# Mutating a minibinder against a Hyphomicrobiales surface antigen domain

A tyrosine on one of the target's β-strands marked the binding site, lying between a hydrophobic patch and an aspartate. The target was a surface antigen domain-containing protein from Hyphomicrobiales, and the binder a 66-residue miniprotein. All structures and binding outcomes described here came from computation rather than experiment.

Target sequence: MTGRLTGGLVGDRSKSRAASETVSAAAAALYAAWQVDDLGRQLDDGDRRLAAEADFVALETGGAGIARDWHNPATGRHGQVTPGPAYAVNQYTCRDFVDAVVVDSRRETRRSTACRQPDGSWRPIS

Starting binder: MRVRINDRDYRIYLEQTPDGTYGRLTDDDGDIVILHVFRPRARRLSPEELEEARKKFLRFVRFVLQ

Backbone model:
Amino acid sequence: MTGRLTGGLVGDRSKSRAASETVSAAAAALYAAWQVDDLGRQLDDGDRRLAAEADFVALETGGAGIARDWHNPATGRHGQVTPGPAYAVNQYTCRDFVDAVVVDSRRETRRSTACRQPDGSWRPIS
Amino acid sequence: MRVRINDRDYRIYLEQTPDGTYGRLTDDDGDIVILHVFRPRARRLSPEELEEARKKFLRFVRFVLQ
């Protein structure tokens, strides 16, 4: 069910329309990064939305080294994100983070960095 | 190293200290525009690690100056 662009904010569930149809505005850049990432291209769009929302929650509220899981019941896929310590670059708060996803019985990881925007969203530094 | 971003020239410096590797961006007037401390380890970075730090610092530079 991906023909409509709906989805949710972080936490246990989306705060916008029906969960998993779109991503929150706060996670939109994280979701866009999943869409072009080699690992993300192996995932369904629902997986990428859940992963992006988990990334946002981990970056915004997660403790360094504390993993946050996501699970897509429609596909059975799951992953986790582990944020690192926050640090400043000029006016931005930034964090490194590691995503792990199990794809085709292999655990794949990627290491990323994102910084908090003035509007409260997090954007990868690329 | 010199970089040109948004029609302005800058210089990038990467310096190792006992507390970490520092990235510094200065403009043509010599003013510091970005300063970032990579907090990895007390020991010096290998050449490969230095290259990764330089690439990451450039990503920060482009992010901040976008």

The binder's fourth strand lay along Tyr87, Val89 and Asn90 of the target. Its helix placed Lys56 against target Asp96, and Phe60, Phe63 and Val64 over the hydrophobic patch. Each mutant was built from, and compared with, the best design so far, termed the template. Below, residues numbered up to 66 are the binder's, and higher numbers are the target's.

## Ile34→Met and Lys56→Asp

In a word, the prediction for Ile34→Met with Lys56→Asp was worse, and by far. No reliable complex emerged. Ile34 had rested on Asn90, while Lys56 had formed a salt bridge with Asp96 and a hydrogen bond to Thr113. Facing one carboxylate with another was probably unfavorable.

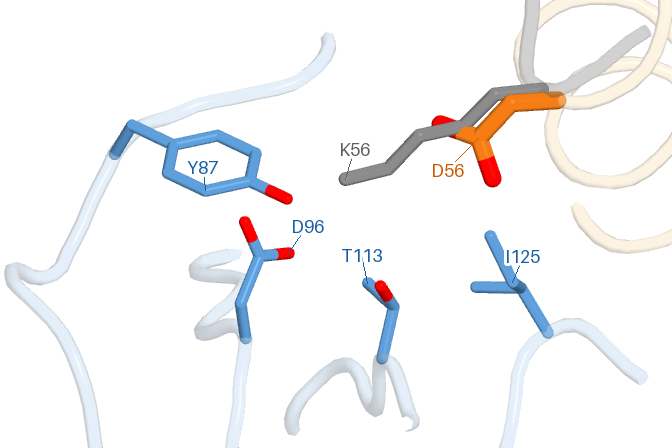
Lys56→Asp overlaid on the template's pose near target Tyr87, Asp96 and Thr113, with the old side chain gray, the new one orange and target residues blue. In every panel, a dashed line is a polar contact in that particular model; the text goes by what most predictions agree on, which may be fewer bonds.

## Asp29→Ser and Lys56→His

With Asp29→Ser and Lys56→His in place, the target was predicted to be engaged far less well, with no dependable binding mode. Asp29, in a loop, had made no lasting target contact. Histidine, shorter than lysine and mostly uncharged, may have replaced the salt bridge poorly.

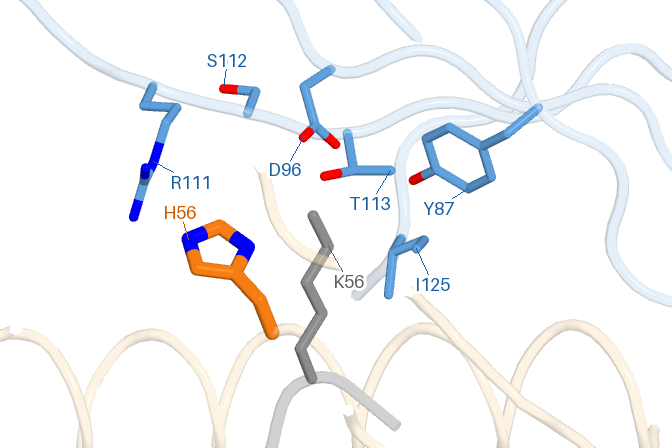
Lys56→His near target Tyr87, Asp96 and Thr113.

## Asp9→Asn and Lys56→His

Checked in silico, Asp9→Asn with Lys56→His looked like a large downgrade, again without a trustworthy pose. Asp9, on the second strand, had no steady contact either. Suspicion fell on the shared histidine, although it was never tested alone.

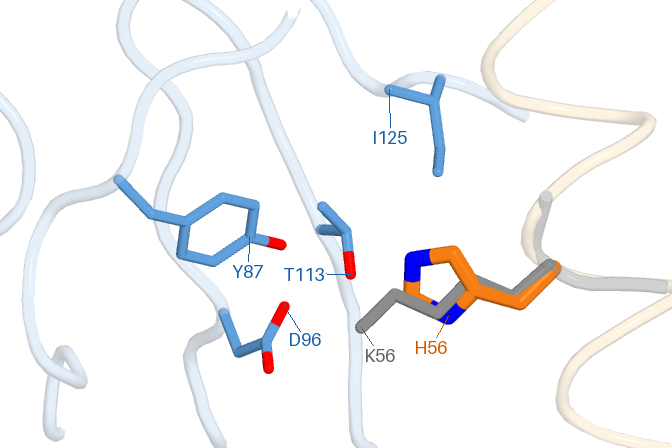
Lys56→His overlaid on the template's pose beside target Asp96 and Thr113.

## Val33→Leu and Phe63→Tyr

It seemed that Val33→Leu with Phe63→Tyr left predicted affinity much lower, and the binder could not be placed with confidence. Val33 had bonded to Asn90 through its backbone, which leucine could also do. Phe63 had nestled among Tyr92, Cys115, Arg123 and Ile125, where an added hydroxyl may have been hard to accommodate.

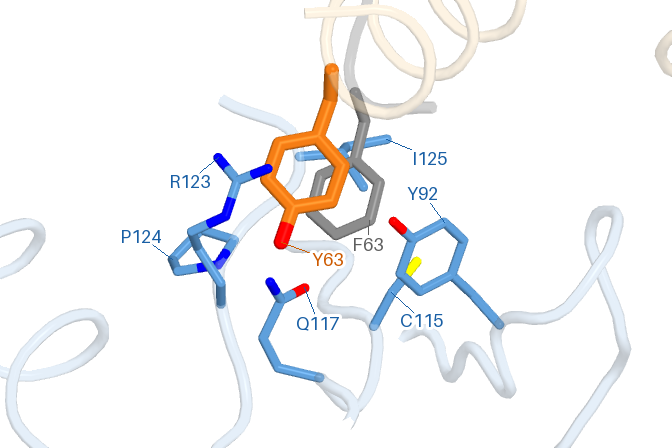
Phe63→Tyr overlaid on the template's pose among target Tyr92, Cys115, Arg123 and Ile125.

## Ile34→Lys and Phe63→Lys

For the binder carrying Ile34→Lys and Phe63→Lys, computed association was strongly disfavored, and its position was uncertain. Both mutations put charges where nonpolar side chains had met the target. Lys63 would plausibly have lost the ring's packing while bringing positive charge near Arg123.

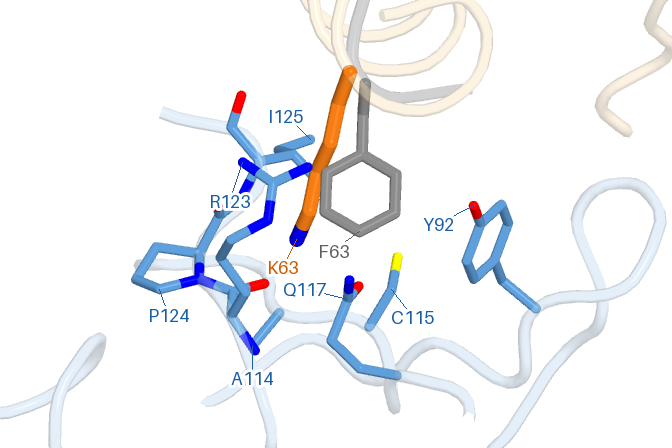
Phe63→Lys overlaid on the template's pose near target Cys115, Arg123 and Ile125.

## Ile32→Val and Phe60→Leu

The one-word prediction for Ile32→Val with Phe60→Leu was better, and this mutant became the template. Loop position 32 made no steady contact in either form. Phe60 had touched Tyr87, Val89, Cys94, Thr113 and Ile125, whereas Leu60 kept only Ile125. Val64 gained Val89, and Lys56 lost its hydrogen bond to Thr113. These contacts did not explain the gain, though a smaller side chain may have eased the helix's fit.

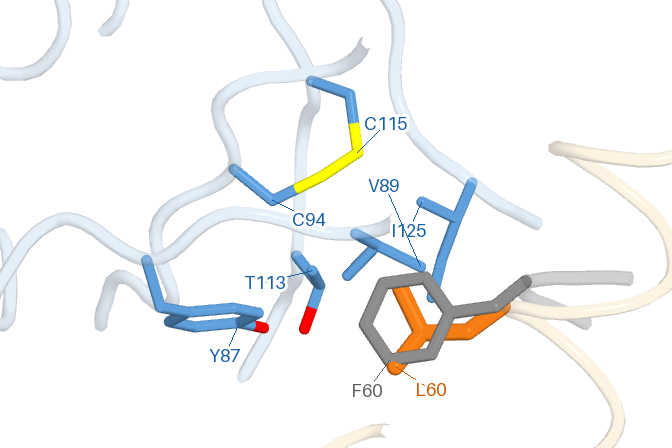
Phe60→Leu near target Tyr87, Val89, Cys94 and Ile125.

## His36→Tyr and Val64→Ile

With His36→Tyr and Val64→Ile, modelled engagement fell far below the template's, and no convincing complex formed. His36 had leaned on Tyr87, and Val64 on Val89, Asn90 and Tyr92. Both replacements were larger, so either may have crowded the target strand.

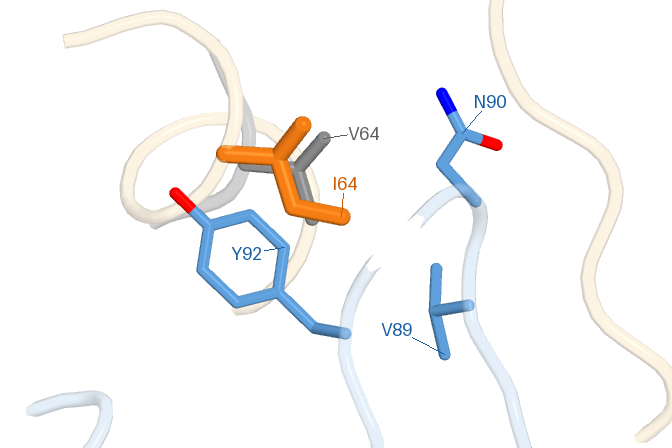
Val64→Ile beside target Val89, Asn90 and Tyr92.

## Ile34→Val and His36→Leu

Evaluated in silico, Ile34→Val with His36→Leu looked like a large upgrade and was adopted as the template. Position 34 only grazed Val89 and Asn90, before and after. Leu36 packed against both Tyr87 and Val89, where histidine had reached only Tyr87.

New backbone hydrogen bonds joined Leu35 to Asn90 and Val37 to Ala88, pairing the binder's strand with the target's. Phe63 gave up Tyr92, and Val64 gave up Val89 and Asn90. Compact aliphatic side chains may have let the strands approach, but the credit belonged to the pair of mutations.

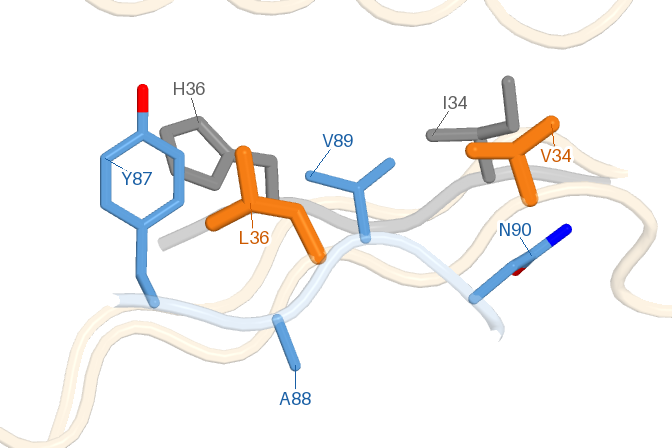
His36→Leu and Ile34→Val along target Tyr87, Ala88, Val89 and Asn90.

## Gly23→Ala and Lys56→His

Gly23→Ala with Lys56→His appeared to leave predicted affinity about where it was, and the template was kept. Position 23, on the third strand, remained without steady contact. His56 traded the salt bridge for hydrogen bonds to Tyr87 and Asp96 and packing against Thr113. Histidine was therefore tolerable here, perhaps because the paired strands now steadied the complex.

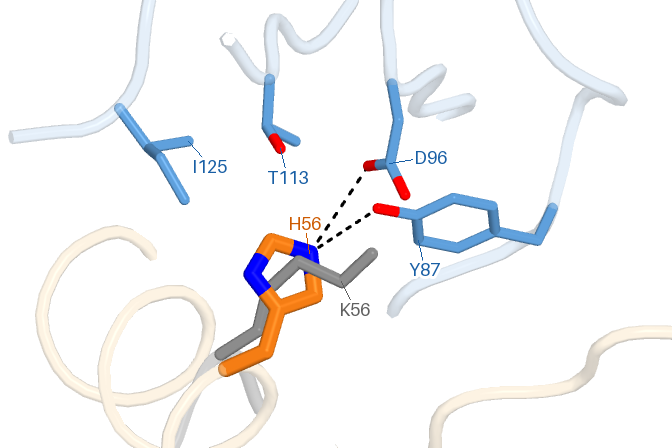
Lys56→His near target Tyr87, Asp96 and Thr113.

## Thr17→Arg and Pro40→Ile

For the binder carrying Thr17→Arg and Pro40→Ile, modelled association was disfavored relative to the template. Position 17, on the second strand, never settled on the target, and Ile40 touched Pro85 as proline had. The contacts offered no explanation, although proline may have usefully stiffened its loop.

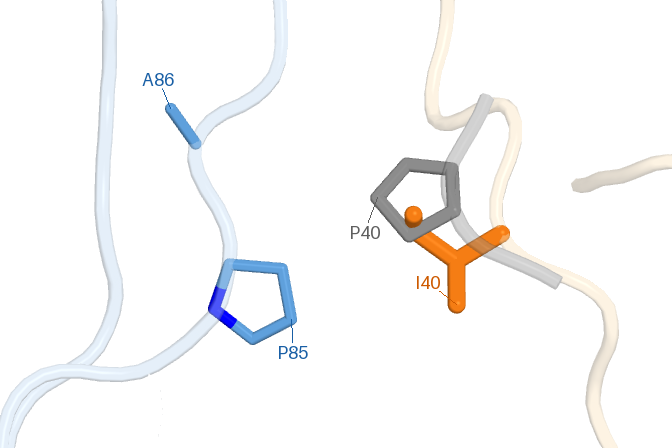
Pro40→Ile beside target Pro85 and Ala86.

## Leu36→Phe and Val37→Ile

Summed up briefly, Leu36→Phe with Val37→Ile was predicted to be far worse. Phe36 still met Tyr87 and Val89, and Ile37 kept the backbone bond to Ala88, but Leu60 lost Cys94. In the template, Leu60 had come to cover Tyr87, Val89, Cys94 and Ile125, and added bulk on the strand may have nudged it aside.

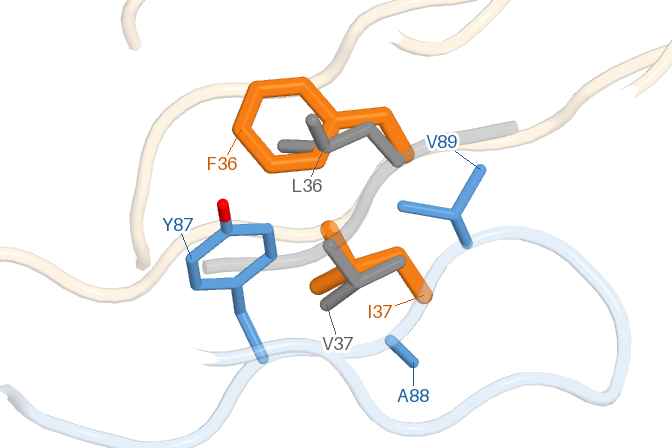
Leu36→Phe and Val37→Ile against target Tyr87, Ala88 and Val89.

## Leu36→Met and Leu60→Met

With Leu36→Met and Leu60→Met in place, predicted engagement was much poorer. Met36 retained Tyr87 and Val89, while Met60 exchanged Tyr87 for Thr113. Lys56 gained hydrogen bonds to Tyr87 and Thr113, and Phe63 regained Tyr92, but Phe38 came away from Pro85 and Tyr87. The longer, more flexible side chains may have favored helix contacts at the strand's expense.

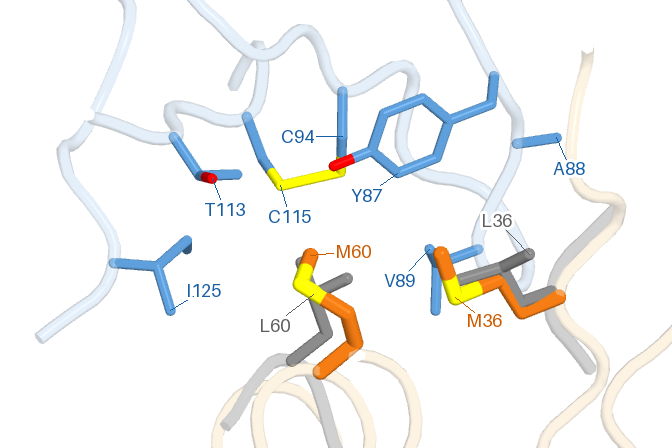
Leu60→Met and Leu36→Met near target Tyr87, Val89, Cys94 and Thr113.

## Leu60→Pro and Phe63→Leu

In silico, Leu60→Pro with Phe63→Leu looked like a severe downgrade, yielding no credible pose. Proline probably distorted the helix over the hydrophobic patch, and leucine offered less surface than Phe63 had presented to Cys115, Arg123 and Ile125.

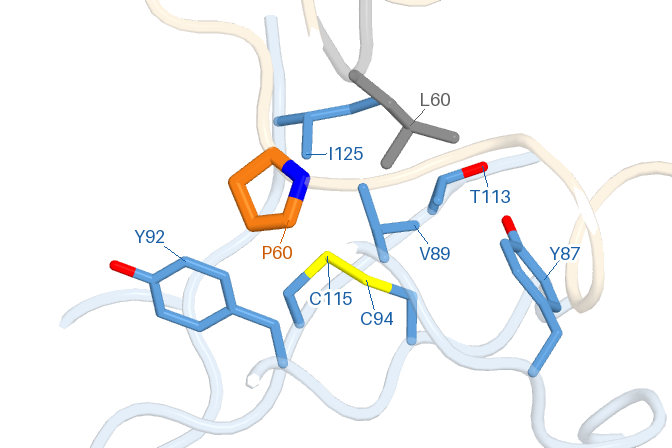
Leu60→Pro overlaid on the template's pose near target Tyr87, Val89, Cys94 and Ile125.

## Arg59→Lys and Leu60→Tyr

It seemed that Arg59→Lys with Leu60→Tyr lowered expected affinity sharply, leaving the complex unresolved. Arg59 had only brushed Ile125, and lysine preserved its charge. The likelier cause was Tyr60, which brought a large ring and a hydroxyl into leucine's nonpolar seat.

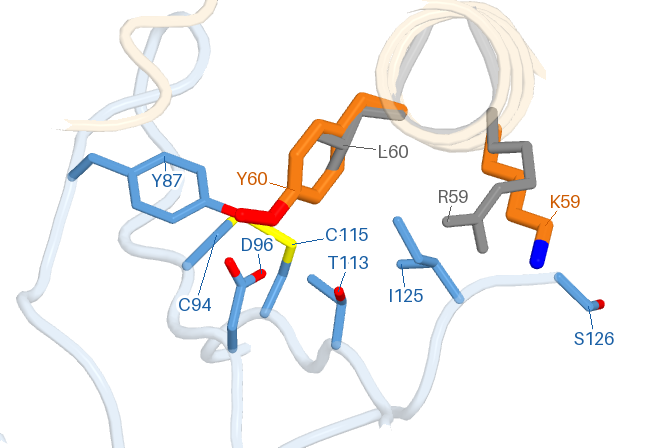
Leu60→Tyr and Arg59→Lys near target Tyr87, Cys94, Thr113 and Ile125.

## Val34→Ile and Leu35→Ala

For the binder carrying Val34→Ile and Leu35→Ala, predicted association was heavily disfavored. Ile34 still only skimmed Val89 and Asn90, but Ala35 lost the hydrogen bonds to Asn90, Val37 released Ala88, and Phe38 left Pro85 and Tyr87. Phe63 and Val64 recovered their older contacts. Since alanine has the same backbone groups as leucine, the unpairing was presumably indirect, arising from its weaker strand preference or the restored bulk at 34.

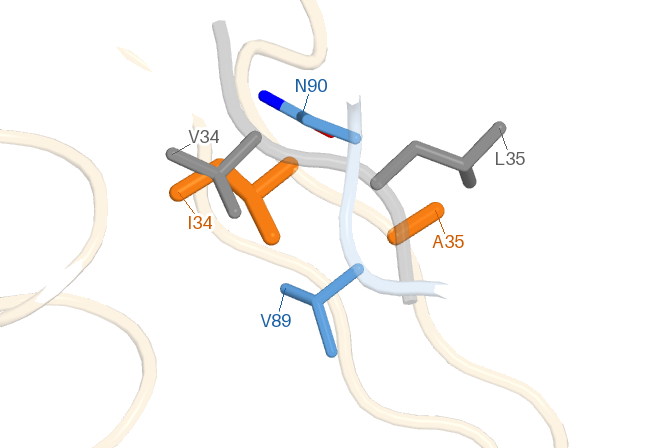
Leu35→Ala and Val34→Ile beside target Val89 and Asn90.

## Lys56→Pro and Phe63→Tyr

The predicted verdict on Lys56→Pro with Phe63→Tyr was far worse, with no reliable placement. Proline removed the partner of Asp96 and probably disturbed the helix. Tyrosine again added a hydroxyl where Phe63 had met Cys115, Arg123 and Ile125.

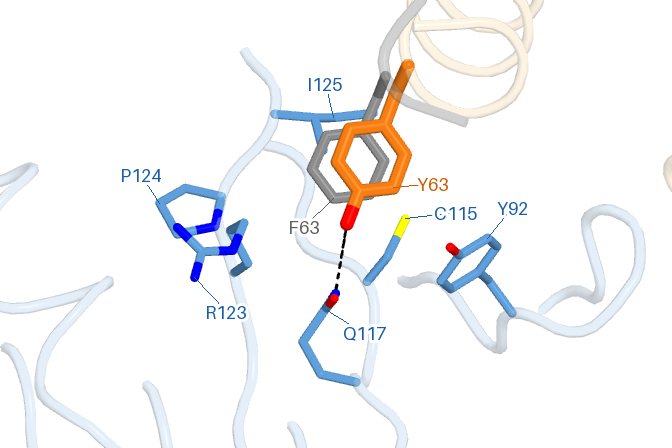
Phe63→Tyr near target Cys115, Gln117, Arg123 and Ile125.

## What the target wanted from a binder

The best design carried Ile32→Val, Ile34→Val, His36→Leu and Phe60→Leu. It was predicted to bind far better than the starting binder, through a confidently modelled interface.

Final binder: MRVRINDRDYRIYLEQTPDGTYGRLTDDDGDVVVLLVFRPRARRLSPEELEEARKKFLRLVRFVLQ

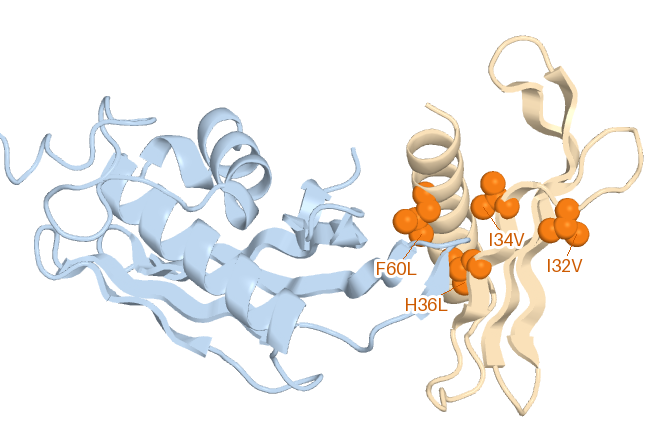
The final complex, with the target pale blue, the binder pale orange and side chains that differ from the start as orange spheres.

The predictions favored a binder strand paired with the target's, with the backbones of Val33 and Leu35 bonded to Asn90 and that of Val37 to Ala88. This arrangement came with valine at 34 and leucine at 36, the latter against Tyr87 and Val89, while Phe38 and Pro40 covered Pro85. On the helix, they favored leucine at 60 over the hydrophobic patch, phenylalanine at 63 against Cys115, Arg123 and Ile125, and valine at 64 against Tyr92. Position 56 suited a polar partner for Asp96, with lysine the dependable choice and histidine tolerated only in the later template.

Because mutations came in pairs, individual penalties remained inferences. With that reservation, the predictions argued against aromatic rings or methionine at 36 and 60, alanine at 35, acid at 56, proline in the helix, and tyrosine, lysine or leucine at 63.